# Mutating a minibinder against an Actinoplanes polyketide cyclase family protein

The target is a polyketide cyclase/dehydrase/lipid transport protein from Actinoplanes.

Target sequence: MSTIHFTETSTATPEQLLAGITDFGPGRQELFANSSDAGLRVHGSGPDWADVTEGAGGVWERLRYDWSDPRRIVMTTTDSNLWGGNSGHTYTLTPLPDGTTRLDAVVVRDGKNLKGKVTGLLLGSVAKGALGKALHNTVKAIEARHAVAR

Starting binder sequence: GEFIEELFEEIAEDLDEELNGATREFFREFFRENGREFEEFFRERRREFEAYFERHGREPSEEEEEEFERFLEEVARDFAGEMIIEYRQLARQ

A model of the two together, with the target as the first chain:
């Protein structure tokens, strides 16, 4: 089982970060729900939840998104060909006294078979930096979007 | 190196139906920056495979070699798939 923790501090508010992370608008569902766009199928969604399957190559995973607490976005792996146990993501948004927001992302990959265990070790060995950079760039894009609006 | 870039191109071509431009560039940059560590991971798995047979006083059969190579190829493809999935989740906005 591997656990990776990313931390970002942002000038965006918790509400801005939440909106950016959870944007499952209807046009987005239509674009990804039609299966010729391989890798995403939306099974259902509501105002504070979504149930999706994502896949690429030989990997697929079903995720239950829940943001009923707007300071915590939980993405639980409910089924997968590689991942089991407590696999998933949790994003926690903490307003700080200086007016910034701390984003904590915890990613858990618990391989349920030999391929999952070895793939999880590879992810933990080589992927943290690149995935951390991707998160950082997303946070900066959200910040830039709202800075222009001032 | 060049071997990792060629492996990436073959994996990316196989997955091209599932990649968009930004996701493809993320994946290329990943291998450019981390290709040596990626390759070393697989070399260590090869050393472990060889050490297992040495401890058991025998050579792997041709079938055992082929199964091991197939397993590593499947891990590499699964890794690429998971990186695409993780990138889509993290870069979603």

All structures and changes in binding described here are predictions, not measurements.

## 1. Arg92→Pro

Arg92→Pro, in the binder's C-terminal loop, scores above the starting design. The arginine lies against target Phe24 and Arg28, putting positive charges side by side. Proline is uncharged and only brushes target Arg28 and Thr138, so relief from repulsion probably outweighs the lost packing. This mutant becomes the parent.

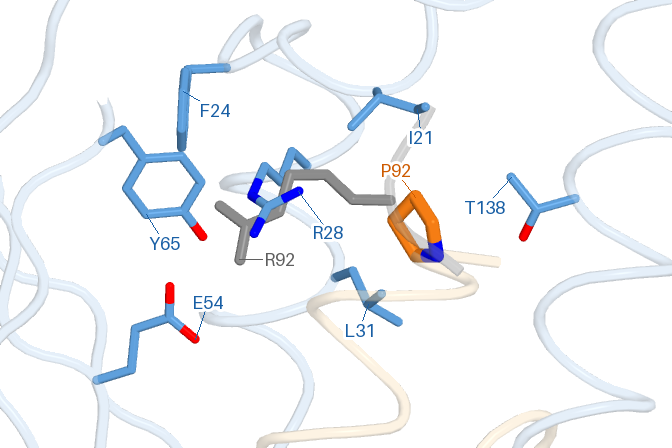
Arg92→Pro near target Phe24, Arg28 and Thr138, with the old side chain in gray, the new one in orange and target residues in blue. Dashes in these pictures mark polar contacts in a single prediction; the discussion ignores those that don't recur across predictions.

## 2. Gln89→Arg

Gln89→Arg, in binder helix 3, ranks about level with the parent. Glutamine hydrogen-bonds to target Glu54 and His89. Arginine keeps the histidine bond and forms salt bridges with target Glu54 and Glu61, but it also approaches target Arg28. Attraction and repulsion may roughly cancel, and the mutation is not kept.

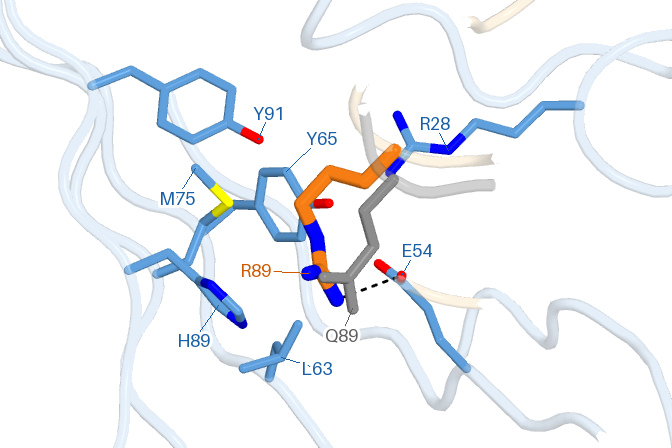
Gln89→Arg with target Arg28, Glu54 and His89.

## 3. Phe30→Leu

Phe30→Leu, in helix 2, is expected to reduce affinity. The phenyl ring rests on target Val126 and Ala130, which leucine hardly reaches. Both side chains are hydrophobic, so the likely issue is size and shape: a broad ring can cover these small residues more fully. Phe30 stays.

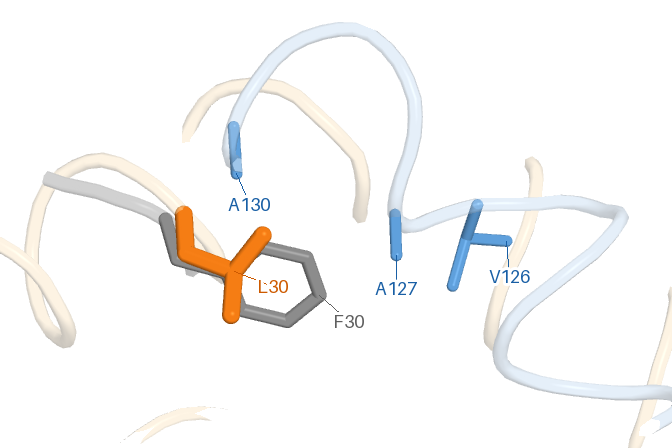
Phe30→Leu opposite target Val126, Ala127 and Ala130.

## 4. Phe79→Leu

The helix 3 mutant Phe79→Leu scores far below the parent. Phenylalanine spans target Leu122, Leu123 and Val126, whereas leucine holds the leucines but misses the valine. Binder Met83 also loses its packing against target Leu123 and Leu131. The ring seems both to cover this hydrophobic patch and to support its neighbor a turn away, and it is retained.

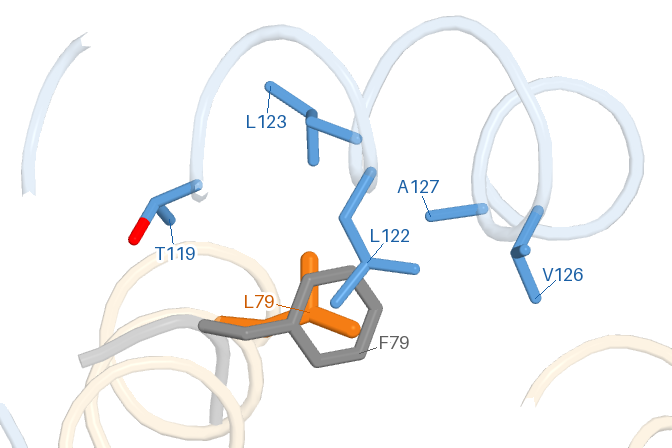
Phe79→Leu against target Leu122, Leu123 and Val126.

## 5. Glu82→Tyr

With Glu82→Tyr in helix 3, the binder is predicted to bind much more weakly. Glutamate hydrogen-bonds to target Trp83 and forms a salt bridge with Arg109, although it sits near the target's negative Glu61. Tyrosine preserves the packing on target Trp83, Arg109 and Leu123 and hydrogen-bonds to the arginine, but loses the bond to Trp83.

Binder Phe79, Gln89 and Leu90 lose contacts too, suggesting that the bulky ring unsettles the helix's fit. The parent is unchanged.

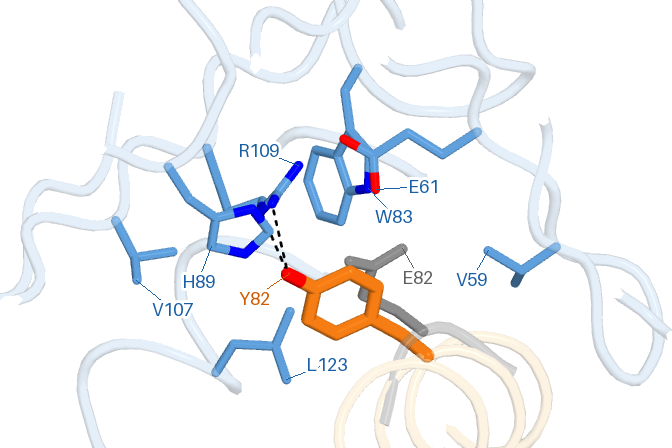
Glu82→Tyr among target Glu61, Trp83, Arg109 and Leu123.

## 6. Glu29→Ser

Glu29→Ser ranks lower than the parent and is dropped. From helix 2, the glutamate forms a salt bridge with target Lys133. Serine is short and neutral and makes no lasting contact with the target, so the missing charge pair is the simplest explanation.

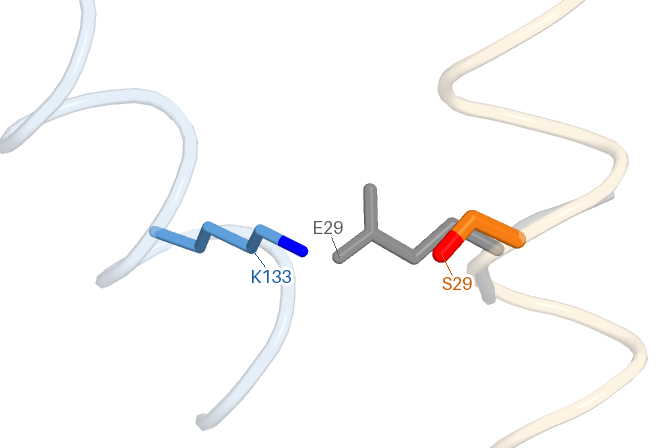
Glu29→Ser beside target Lys133.

## 7. Val75→Asn

Val75→Asn, in helix 3, is expected to reduce affinity sharply and is discarded. Both side chains pack against target Val118, so that contact alone does not explain the drop. Placing a polar amide against a hydrophobic surface may cost it favorable interactions with water. Nearby packing also suffers: binder Phe71, Asp78 and Met83 come away from target Lys115, Leu82 and Leu123, respectively.

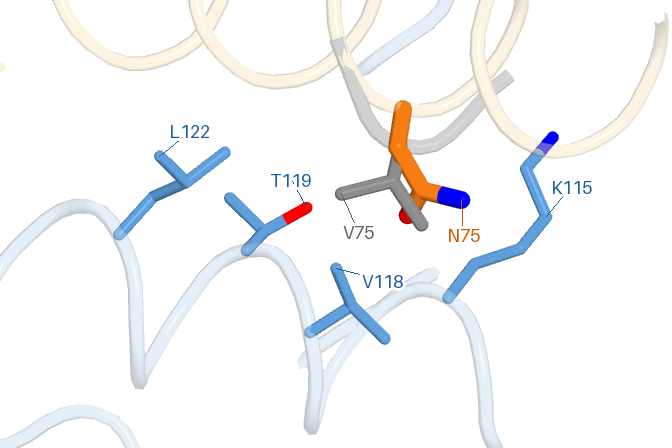
Val75→Asn with target Lys115, Val118, Thr119 and Leu122.

## 8. Leu90→Met

Leu90→Met, near the end of helix 3, leaves predicted binding essentially unchanged. Leucine nestles against target Tyr91, Leu131 and Leu135, while methionine uses Ala134 and Leu135. Both keep the backbone hydrogen bond to target Thr138. The site appears to tolerate another hydrophobic side chain of similar size, but with nothing gained, Leu90 remains.

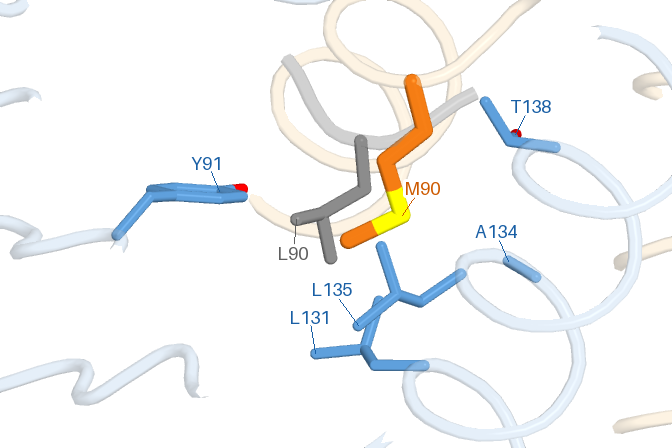
Leu90→Met among target Tyr91, Leu131, Ala134, Leu135 and Thr138.

## 9. Val75→Ala

Val75→Ala ranks far lower than the parent. Where valine sits against target Val118, alanine only grazes Val118 and Leu122. As with asparagine, binder Phe71 and Asp78 lose their packing on target Lys115 and Leu82. Together, these mutants suggest that position 75 needs both nonpolar character and enough bulk to seat this stretch of helix. Valine is kept.

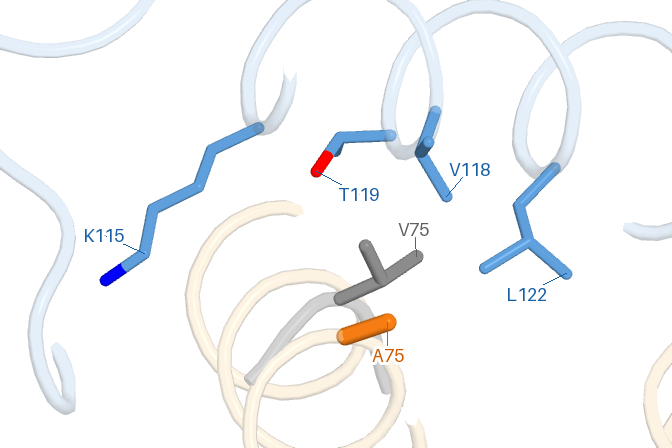
Val75→Ala facing target Val118 and Leu122.

## 10. Asp78→Arg

Asp78→Arg, in helix 3, scores far below the parent and is rejected. Aspartate forms a salt bridge with target Lys115 and lies against target Val59 and Leu82. The mutant cannot be placed reliably on the target, so its contacts are unknown. A plausible cause is that a long, positive side chain turns attraction to Lys115 into repulsion.

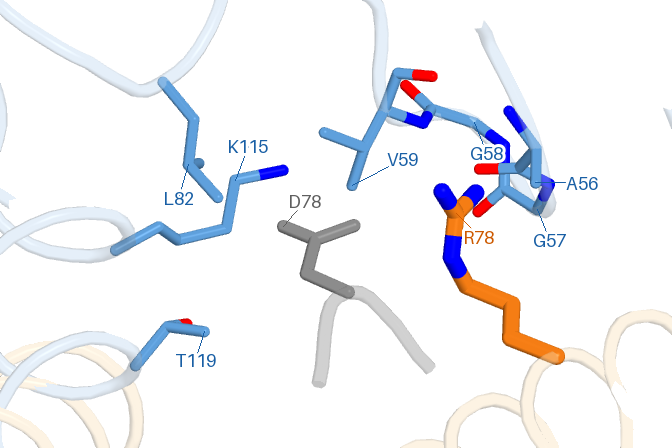
Asp78→Arg overlaid on the parent's pose, near target Val59, Leu82 and Lys115.

## 11. Leu90→Lys

The Leu90→Lys mutant is predicted to bind more weakly. Lysine gives up leucine's packing on target Tyr91, Leu131 and Leu135 and the backbone bond to Thr138, making only a glancing contact with Asn137. The binder shifts, and its Glu86 and Gln89 lose their hydrogen bonds to target His89. Since the similarly flexible methionine is tolerated, the charge is probably what this hydrophobic site disfavors. Leu90 stays.

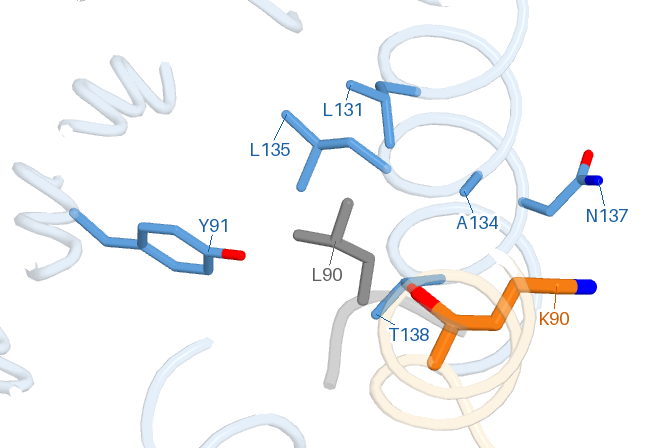
Leu90→Lys with target Tyr91, Leu131, Leu135 and Asn137.

## 12. Asn34→Phe

Asn34→Phe, in helix 2, ranks much lower and is not carried forward. Asparagine merely skims target Val126, while phenylalanine packs against target Gly129 and Ala130. However, binder Met83 loses target Leu123, and binder Leu90 loses target Leu131. The added ring may act as a wedge, making local contact at the expense of packing along helix 3.

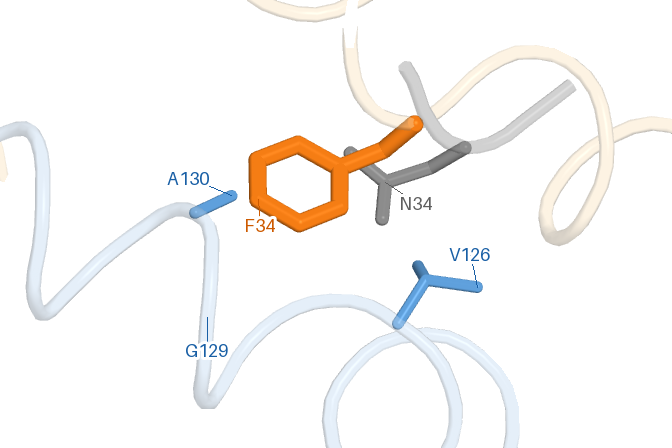
Asn34→Phe next to target Val126, Gly129 and Ala130.

## 13. Phe41→His

Phe41→His, also in helix 2, scores below the parent. Phenylalanine covers target Val118, Leu121 and Leu122. Histidine retains only Leu122 and adds a hydrogen bond to target Ser125, while binder Phe42 loses its own contact with Leu122. The new bond apparently does not repay the lost hydrophobic coverage, so Phe41 remains.

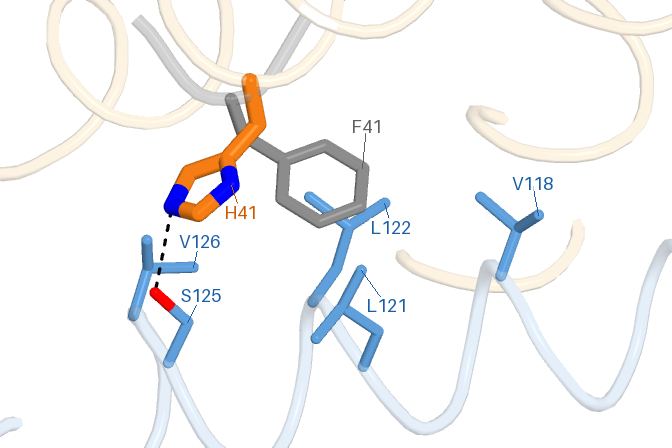
Phe41→His against target Val118, Leu121, Leu122 and Ser125.

## 14. Glu82→Lys

Glu82→Lys is expected to reduce affinity greatly and is set aside. Reversing the charge creates a salt bridge with target Glu61, but replaces the bridge to target Arg109 with a like-charge pairing. Lysine still touches target Leu123, yet neither packs on nor hydrogen-bonds to Trp83. With opposite target charges flanking this position, either sign meets some repulsion, so losing Trp83 may be the deciding factor.

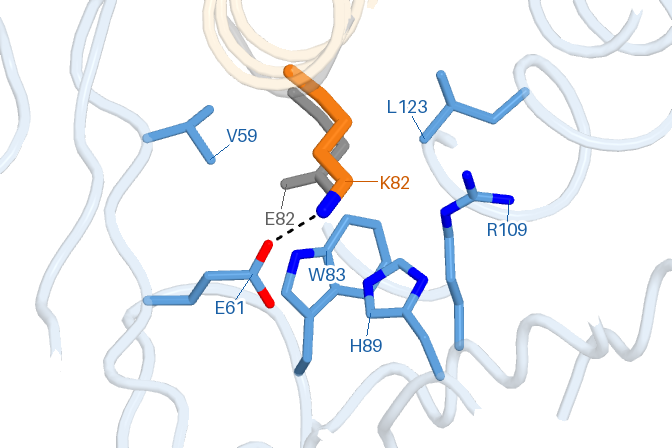
Glu82→Lys with target Glu61, Trp83, Arg109 and Leu123.

## 15. Glu82→Thr

Glu82→Thr is predicted to bind more tightly than the parent and is kept. Threonine preserves the hydrogen bond to target Trp83 and the packing on Trp83 and Leu123. It gives up the salt bridge with target Arg109, but also removes the negative charge beside target Glu61, which now hydrogen-bonds to binder Gln89.

Tyrosine and lysine are both larger, and both lose the Trp83 bond. A reading that fits all these mutants is that the site prefers a compact, neutral side chain that maintains it.

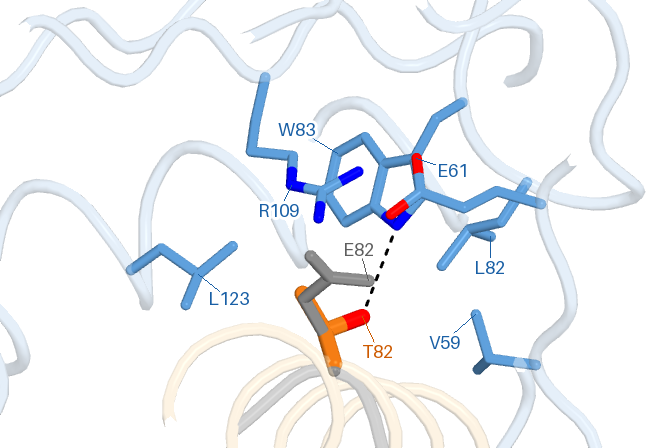
Glu82→Thr among target Glu61, Trp83, Arg109 and Leu123.

## The best design

The best design carries Glu82→Thr/Arg92→Pro. It ranks far higher than the starting binder, and its interface is predicted with confidence.

Final sequence: GEFIEELFEEIAEDLDEELNGATREFFREFFRENGREFEEFFRERRREFEAYFERHGREPSEEEEEEFERFLEEVARDFAGTMIIEYRQLAPQ

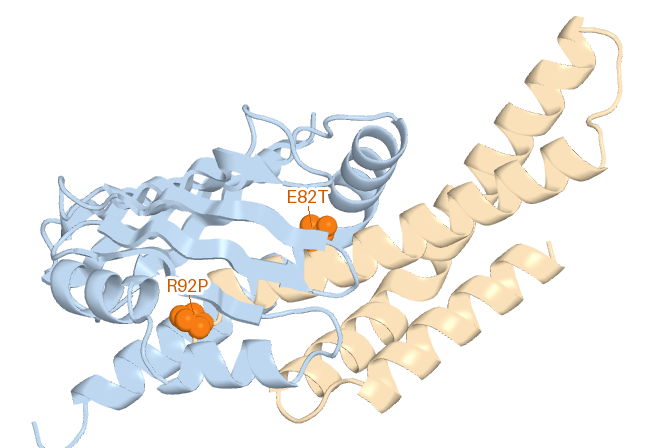
The whole final complex, with the target in pale blue, the binder in pale orange and the Glu82→Thr/Arg92→Pro side chains as orange spheres.

## What this target wants from a binder

The predictions favor broad hydrophobic coverage of the target's helical surface from Val118 to Leu135. On the binder, that means phenylalanine at 30, 41 and 79, valine at 75, and leucine or methionine at 90. Binder Phe26, Phe38, Phe42, Phe71 and Met83 also pack here, although no mutant tests them.

Among polar contacts, they favor acidic residues at binder positions 29 and 78, facing target Lys133 and Lys115, and a small, neutral hydrogen-bonding residue at 82, facing target Trp83. Binder Glu86, also untested, supplies a salt bridge to target Arg109. Glutamine and arginine do about equally well at binder position 89, while uncharged proline is preferred to arginine at 92, near target Arg28.

The changes to avoid, by these predictions, are shrinking the hydrophobic anchors or making them polar, adding bulk at binder positions 34 or 82, and placing positive charge at 78, 82 or 90.